# Substitutions in a minibinder against a Mesorhizobium DUF6894 protein

The target is a DUF6894 domain-containing protein from Mesorhizobium.

Target sequence: MSRYFFDLRDESGSLQEDPEGQEFSDLASAEENAMASAKEILAEELLHGRPLRTGLTFEIFDENRNLVLRFPFALAAEKAGAPP

Starting binder sequence: SDESRRRVREIYLILVNIFRSVGYPFTYDIVVKIFRQLVKQGELSRESVEEFLEELAEEEEEE

The two are predicted to dock like this:
């Protein structure tokens, strides 16, 4: 188990730091959490009348503040089946 | 325009996928609220959205 921090970067470059983090068995599990969390954020914002903000990004850090993964919210907004 | 109508359908499919994945209710009323808000914000054409919502309502009436 390792602790990962899910900082939220918006399109303006503002960063909302995750002060607590969460423990996962590996980075792949942390990425699955990022996908689920991004979808929840997008859905909640849409339900409250805010725009679809696919320009958001999770910047995932380990306990030593190394950036181990960047997860763009666009991945959570799947476009499979959309015509080009 | 055709591009505006395509964008509306693309966004609809994105919404279906997101809401299905999180398990949130995704009803016609919710679709209407979201799309009309997107029109108000200038993200989508009012004409294209209203056309799509009318088509979607007709599909719900079919068996």
């Amino acid at each position: 188990m390792s602790r990962y921090f899910f900082d939220l970067r918006d399109e303006s470059g503002s960063l909302q730091e995750d002060p607590e983090g969460q423990e996962f068995s590996d980075l792949a599990s942390a990425e699955e959490n990022a996908m689920a969390s991004a979808k929840e954020i997008l859905a909640e914002e849409l339900l409250h009348g805010r725009p679809l903000r696919t320009g958001l990004t999770f910047e995932i850090f380990d306990e030593n503040r190394n950036l181990v993964l960047r997860f763009p919210f666009a991945l959570a907004a799947e476009k499979a089946g959309a015509p080009p | 325009s055709d591009e505006s109508r395509r964008r509306v359908r693309e966004i609809y499919l994105i919404l279906v996928n997101i809401f299905r994945s999180v398990g949130y209710p995704f009803t016609y009323d919710i679709v209407v609220k979201i799309f009309r808000q997107l029109v108000k914000q200038g993200e989508l054409s009012r004409e294209s959205v209203e056309e799509f919502l009318e088509e979607l309502a007709e599909e719900e009436e079919e068996e």

All structures and binding effects here are model predictions, and experiments might show something different.

Round 1. The I18M mutant, altered in the binder's first helix, looks like a large step backward in predicted binding. I18 rests against target residues K39, L42 and A43, whereas the methionine variant has no reliable docking position. Both side chains are hydrophobic, so shape probably matters: compact, branched isoleucine may fit this helical surface better than a long, flexible chain. The starting sequence remains the working design.

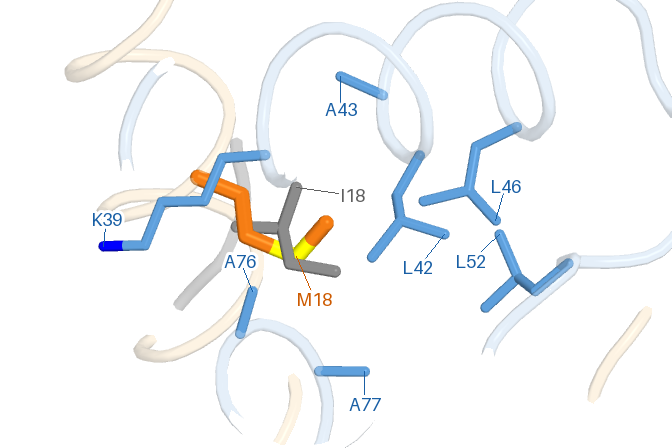
The binder's I18M substitution, with the old side chain in gray, the new one in orange, and target residues including K39, L42 and A43 in blue. Throughout, dashed lines are the polar contacts of just the one model drawn; a bond that most other predictions lack is treated as absent in the text.

Round 2. What is modeled here is R6W with Y24N, and the pair appears to impair binding severely. R6, in the first helix, has no lasting contact with the target, while the loop residue Y24 lies against target A43, E44 and L47 and hydrogen-bonds to E44. The variant cannot be placed with confidence and is discarded. Losing the aromatic ring is a plausible cause, though the two substitutions are not separated.

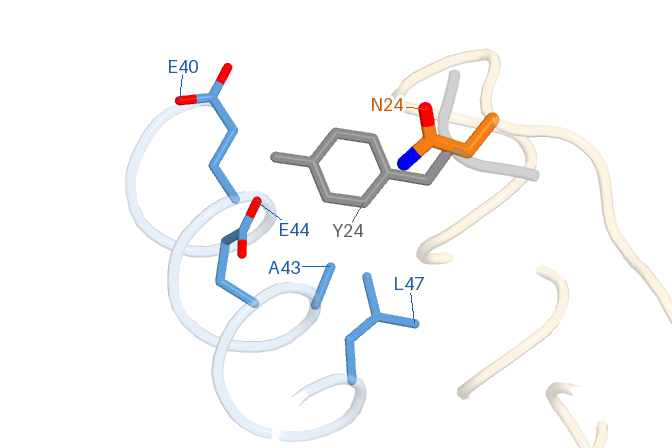
Y24N, with the variant laid onto the earlier design's pose, beside target A43, E44 and L47.

Round 3. For the L15Y and N17Q variant, predicted affinity falls far below that of the working design. In the first helix, L15 touches target L46 and N17 touches target E78, but no dependable complex emerges after the change. Both replacements are larger, so either could crowd the interface, and neither is kept.

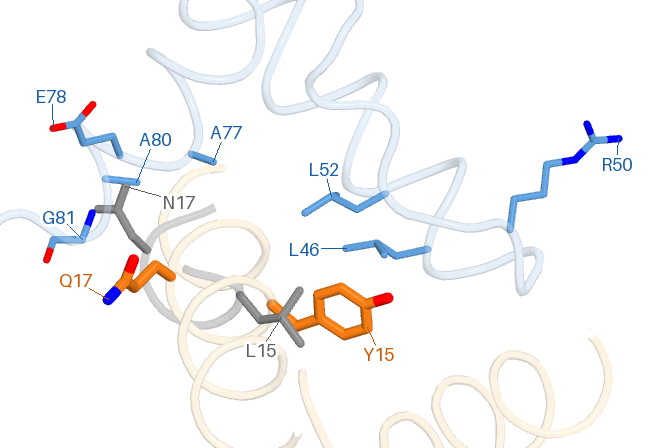
L15Y and N17Q near target L46, L52, A77 and E78.

Round 4. The Y24M and I30F variant is one to drop, as it is predicted to bind much worse. Methionine lacks the ring and hydroxyl that Y24 presents to target A43, E44 and L47. Phenylalanine adds bulk in the second helix, where I30 only grazes target L47. The binding mode becomes uncertain, and either substitution could be responsible.

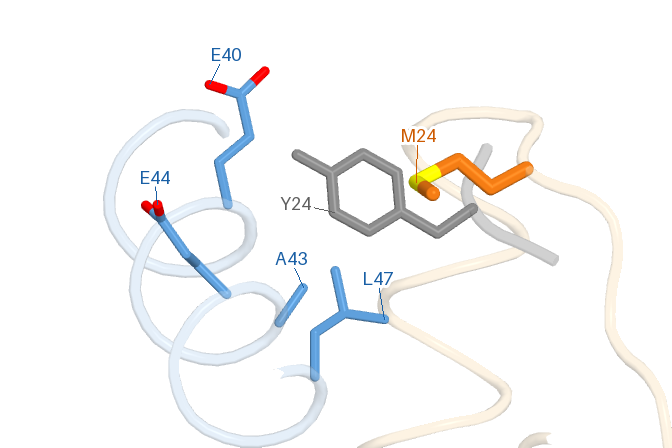
Y24M beside target E40, A43, E44 and L47.

Round 5. The Q37S mutant looks like an improvement in predicted binding. Q37, in the second helix, leans on target G49 and hydrogen-bonds to its backbone. Serine keeps the hydrogen bond while giving up the packing. Glycine leaves its backbone accessible, and a short side chain may reach it with less loss of freedom than glutamine suffers. Q37S enters the working design.

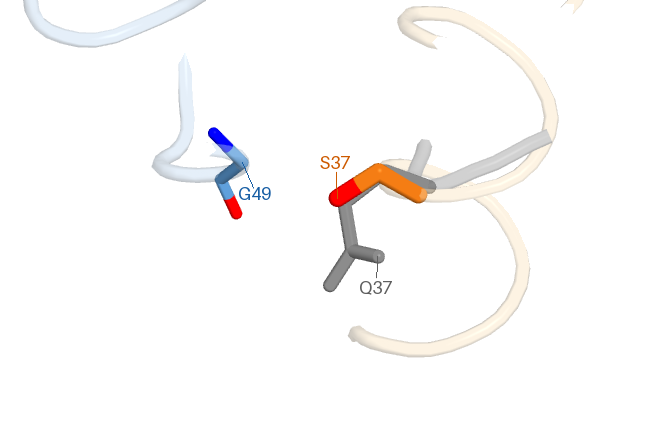
Q37S next to target G49.

Round 6. The substitution modeled in this case is I14Q, and it appears to weaken binding greatly. In the working design, I14 of the first helix sits among target L52, A77 and K79. With glutamine, the binder finds no convincing orientation. A polar amide probably suits these carbon surfaces poorly, since even lysine has a long nonpolar stem. Isoleucine stays.

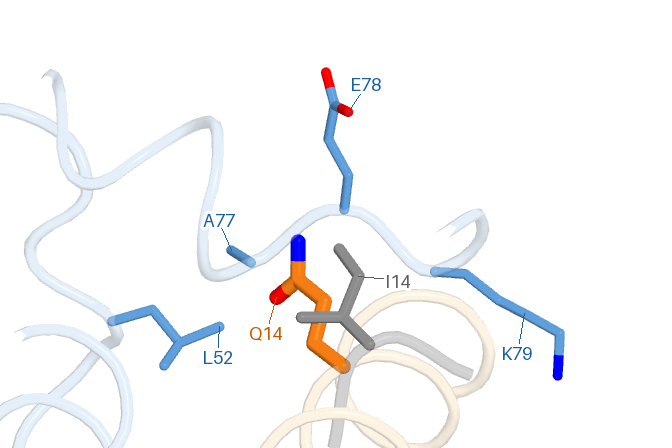
I14Q among target L52, A77, E78 and K79.

Round 7. For the L38F and E61V variant, computed affinity rises. L38, in the second helix, only brushes target R50 and P51, whereas F38 settles against target L46. Position 61, in the third helix, makes no steady target contact as either residue. An aromatic ring covering a leucine is an attractive explanation, although the round does not isolate it. Both substitutions are carried forward.

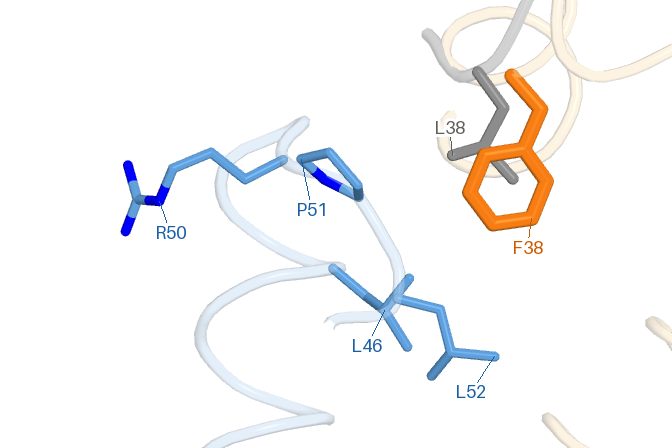
L38F near target L46, R50, P51 and L52.

Round 8. The Y12F and I14Q variant is rejected, with far weaker binding expected. Y12, in the first helix, does not steadily touch the target, while I14 meets target A77 and K79. No trustworthy complex is obtained. I14Q alone has the same effect in round 6, so this result says little about Y12F.

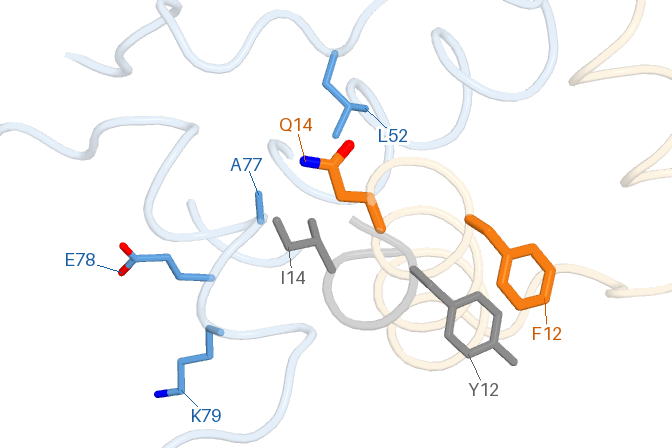
Y12F and I14Q with target L52, A77, E78 and K79.

Round 9. The S37N mutant looks like a step backward in the prediction. Asparagine touches target G49 but loses serine's hydrogen bond to that backbone, which suggests that polarity is insufficient without suitable geometry. Elsewhere, binder L13 loses its contact with target K79 and its backbone hydrogen bond with A80, and binder V16 parts from A80. The working design retains serine.

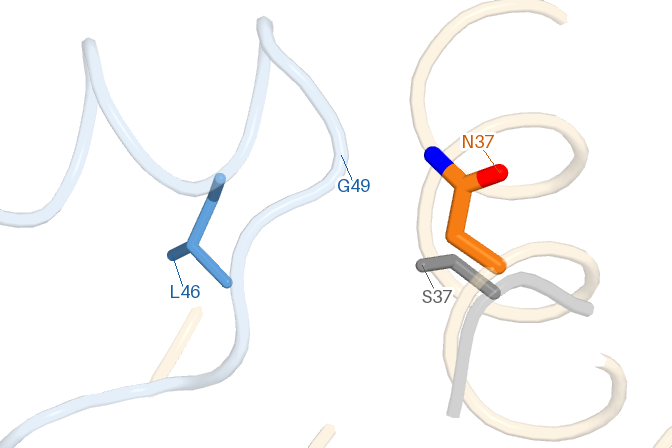
S37N beside target L46 and G49.

Round 10. Modeled together, I14F and Q41R appear to impair binding. F14 keeps isoleucine's contact with target A77 but exchanges K79 for L52 and A80. In the second helix, R41 does what Q41 does, hydrogen-bonding to the backbone of target G49 and touching P51. Binder I18 gains target A80, but binder E10 and L13 leave K79, and L13 loses its backbone bond to A80. The larger ring may displace this target loop, though arginine could also contribute. Neither is kept.

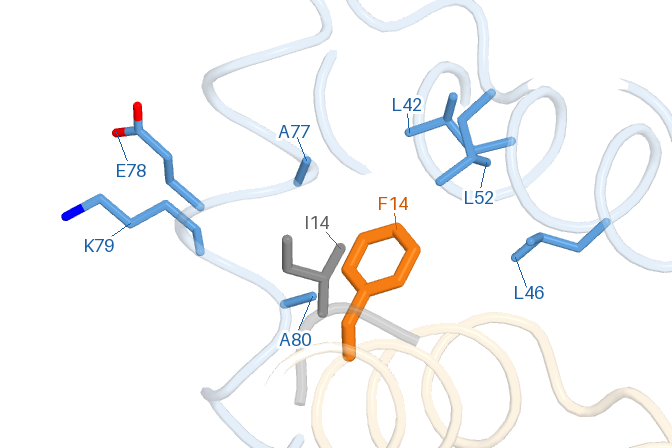
I14F among target L52, A77, K79 and A80.

Round 11. For the L13K and Y24E variant, predicted affinity drops steeply. L13, in the first helix, lies along target K79 and shares a backbone hydrogen bond with A80, while Y24 hydrogen-bonds to target E44 and covers A43 and L47. The variant has no well-defined placement and is set aside. Each substitution could bring like charges together, lysine near target K79 and glutamate near target E44.

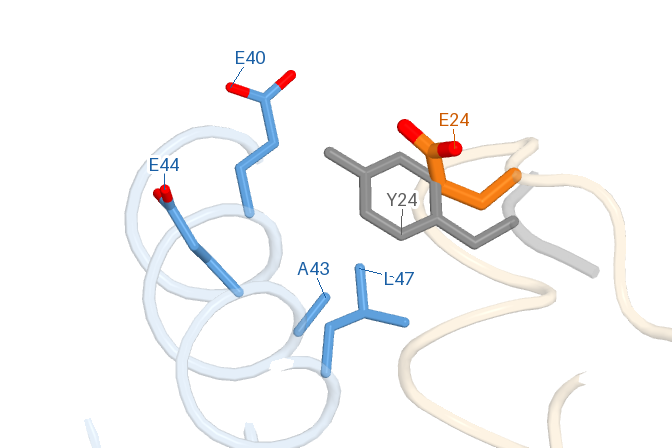
Y24E beside target E40, A43, E44 and L47.

Round 12. The F19M variant is dropped, being predicted to bind far worse. F19, in the first helix, covers target A43 and L47, and with methionine the complex is no longer reliably defined. This single substitution suggests that the patch needs a broad, rigid ring and that hydrophobicity alone is not enough.

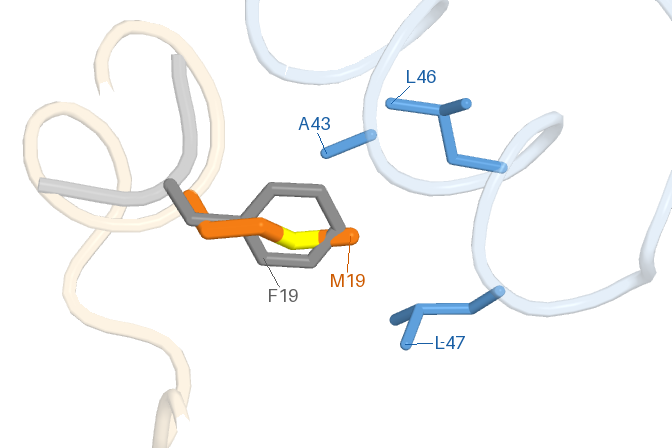
F19M facing target A43, L46 and L47.

Round 13. The E10I and F19M mutant looks like a major setback for computed binding. E10, in the first helix, touches target K79, and isoleucine removes a negative charge beside that lysine. Methionine again takes the ring away from target A43 and L47, and the docking is again uncertain. F19M could account for the whole result, so the effect of E10I is unknown. Both are discarded.

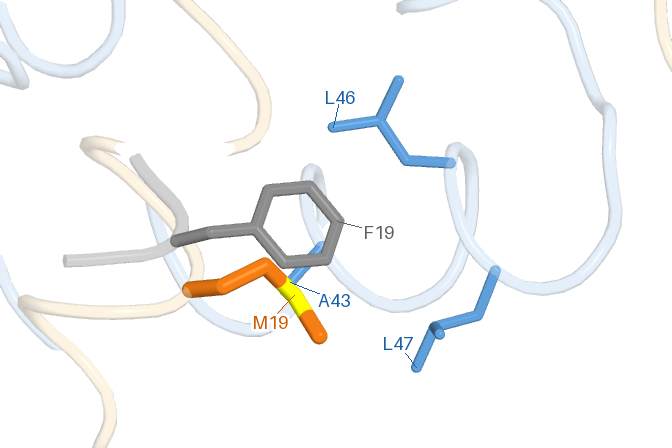
F19M in the double mutant, with target A43, L46 and L47.

Round 14. What is modeled here is I11M with S21G, both in the first helix, and the pair appears to enhance binding. I11 has no steady partner, but M11 reaches target L52. G21 gives up serine's hydrogen bond to target K39 and scarcely meets that residue. Meanwhile, binder N17 gains hydrogen bonds to K39 and the backbone of target A76, and binder S37 gains packing against target G49. Binder L15 and Y24 lose their packing with target L46 and E44, respectively. Methionine's reach may help, or removing serine may free K39 for N17. Both substitutions join the working design.

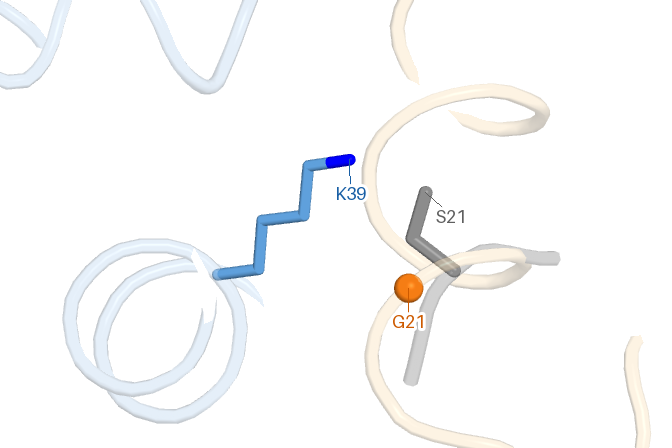
S21G next to target K39.

Round 15. For the I18D and R20V variant, expected affinity falls sharply. I18 is enclosed by target K39, L42, A43 and A77, while R20, on the same binder helix, only skims target A80. No credible binding position remains, and the pair is rejected. Burying aspartate's charge in a largely nonpolar site is the likelier problem, although R20V is not tested alone.

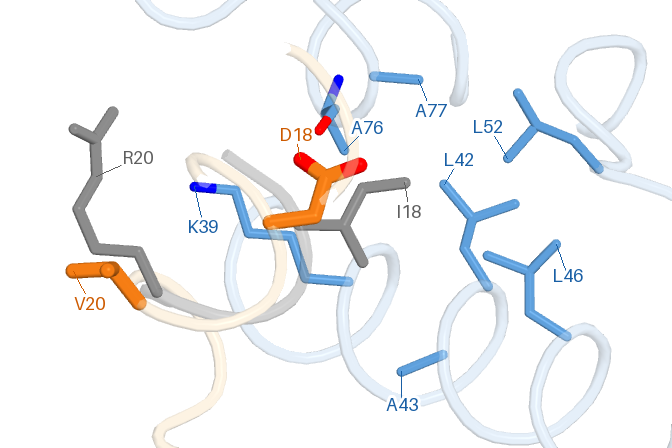
I18D and R20V, with the variant laid onto the earlier design's pose, near target K39, L42, A43 and A77.

Round 16. The M11W variant is one to drop, with weaker binding predicted. Tryptophan still touches target L52, and binder I18 now does so too. In the second helix, however, S37 and Q41 lose their packing against target G49 and P51. The bulky ring may shift how the binder meets this loop, where flexible methionine can adapt.

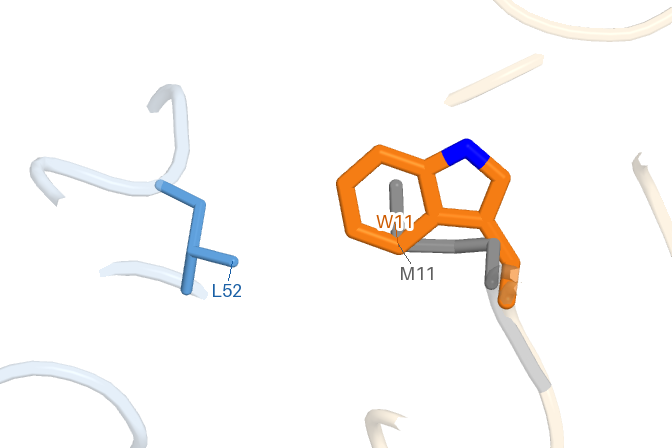
M11W against target L52.

Round 17. The E10Q and I14L mutant looks like a step backward in modeled binding. E10 forms a salt bridge with target K79, whereas neutral Q10 has no lasting contact. L14 keeps target A77 but trades K79 for E78. Binder L13 and V16 also lose their hold on target K79 and A80. Either the lost charge or the altered branching could loosen this loop, and the working design is unchanged.

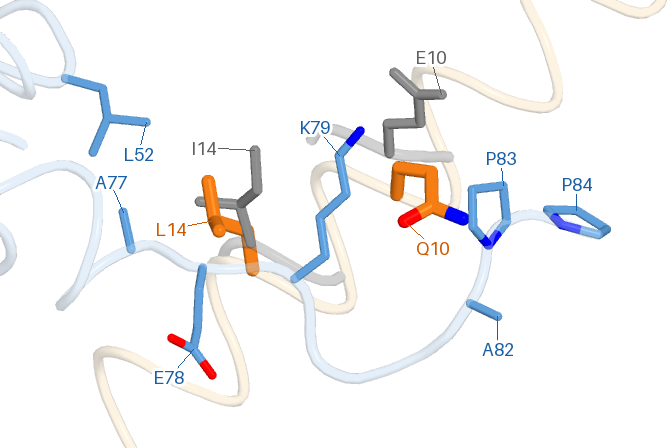
E10Q and I14L with target residues including A77, E78 and K79.

Round 18. When S37H and Q41Y are modeled together, they appear to impair binding greatly. H37 keeps the hydrogen bond to target G49 and adds contacts with R50 and P51. Y41 loses glutamine's bond to G49 and its contact with P51. Binder L15 and F19 gain target L46, but the salt bridge from binder E10 disappears, as do the backbone bond from L13 and the contact from V16 to target A80. Larger residues at one target loop may pull the binder from the other. Neither is kept.

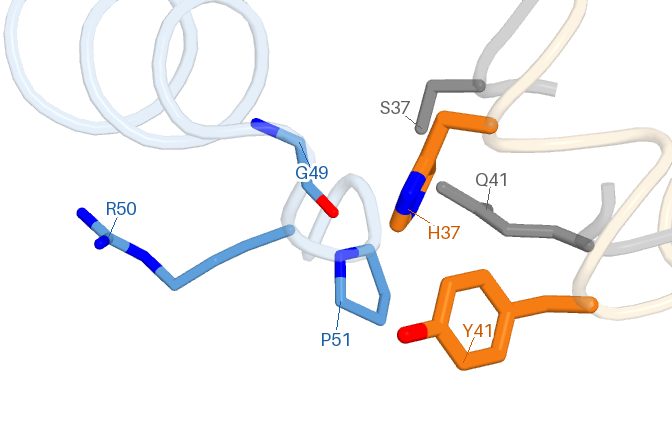
S37H and Q41Y beside target G49, R50 and P51.

Round 19. For the N17H and F19Y variant, predicted affinity falls a long way. N17 hydrogen-bonds to target K39 and to the backbones of A76 and E78. Histidine lies along target A77 to K79 but keeps only the E78 bond. Y19 preserves the ring contacts with target A43 and L47 and adds a hydrogen bond to the A43 backbone. Binder M11 and I14 lose target L52 and K79, respectively, and L13 loses its bond to A80. Disruption around position 17 may outweigh the new bond, but the substitutions are not separated, and both are discarded.

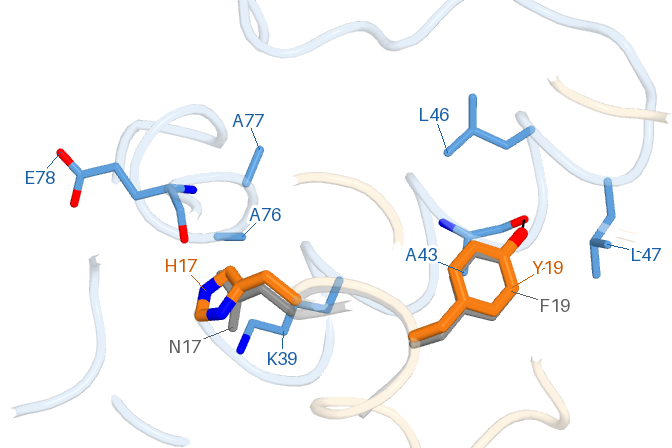
N17H and F19Y among target K39, A43, L47, A76 and E78.

The best design overall is the working design from round 14. It carries I11M, S21G, Q37S, L38F and E61V, and is predicted to bind far better than the starting sequence, with a confidently modeled interface.

Final binder sequence: SDESRRRVREMYLILVNIFRGVGYPFTYDIVVKIFRSFVKQGELSRESVEEFLEELAEEEVEE

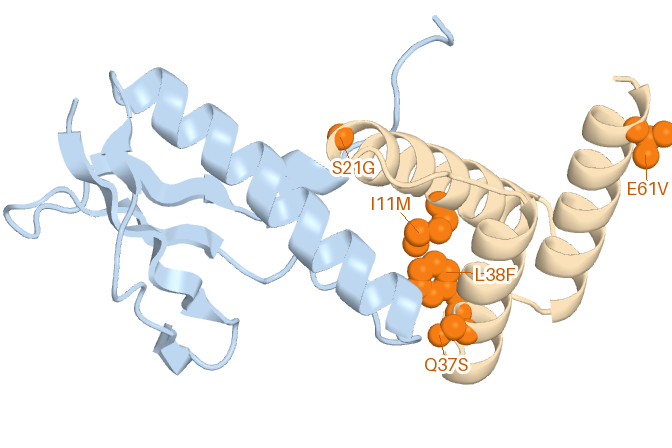
The final complex, with the target in pale blue, the binder in pale orange, and side chains that differ from the start as orange spheres.

The predictions favor a binder that covers the target helix from K39 to L47 with closely fitting nonpolar side chains. These include branched isoleucine at binder position 18 and phenylalanine at 19, supported by V22, Y24, I30, I34 and F38. Methionine is a poor replacement at 18 or 19. Every variant lacking Y24 also fares badly, though each carries a second substitution.

Along target A76 to A80, the favored binder has isoleucine at 14, a hydrogen-bonding asparagine at 17, glutamate at 10 opposite target K79, and a backbone bond from L13 to target A80. Along target G49 to L52, it has a small serine at 37 and glutamine at 41 bonding to the backbone, with flexible methionine at 11, which arrives together with glycine at 21.

The predictions argue against polar or charged residues at binder positions 14 and 18, like charges facing target E44 or K79, and bulky rings at binder positions 11, 14, 37 and 41, although much of this evidence comes from paired substitutions. Several variants gain contacts at one target loop while losing them at the other, and the favored design holds both.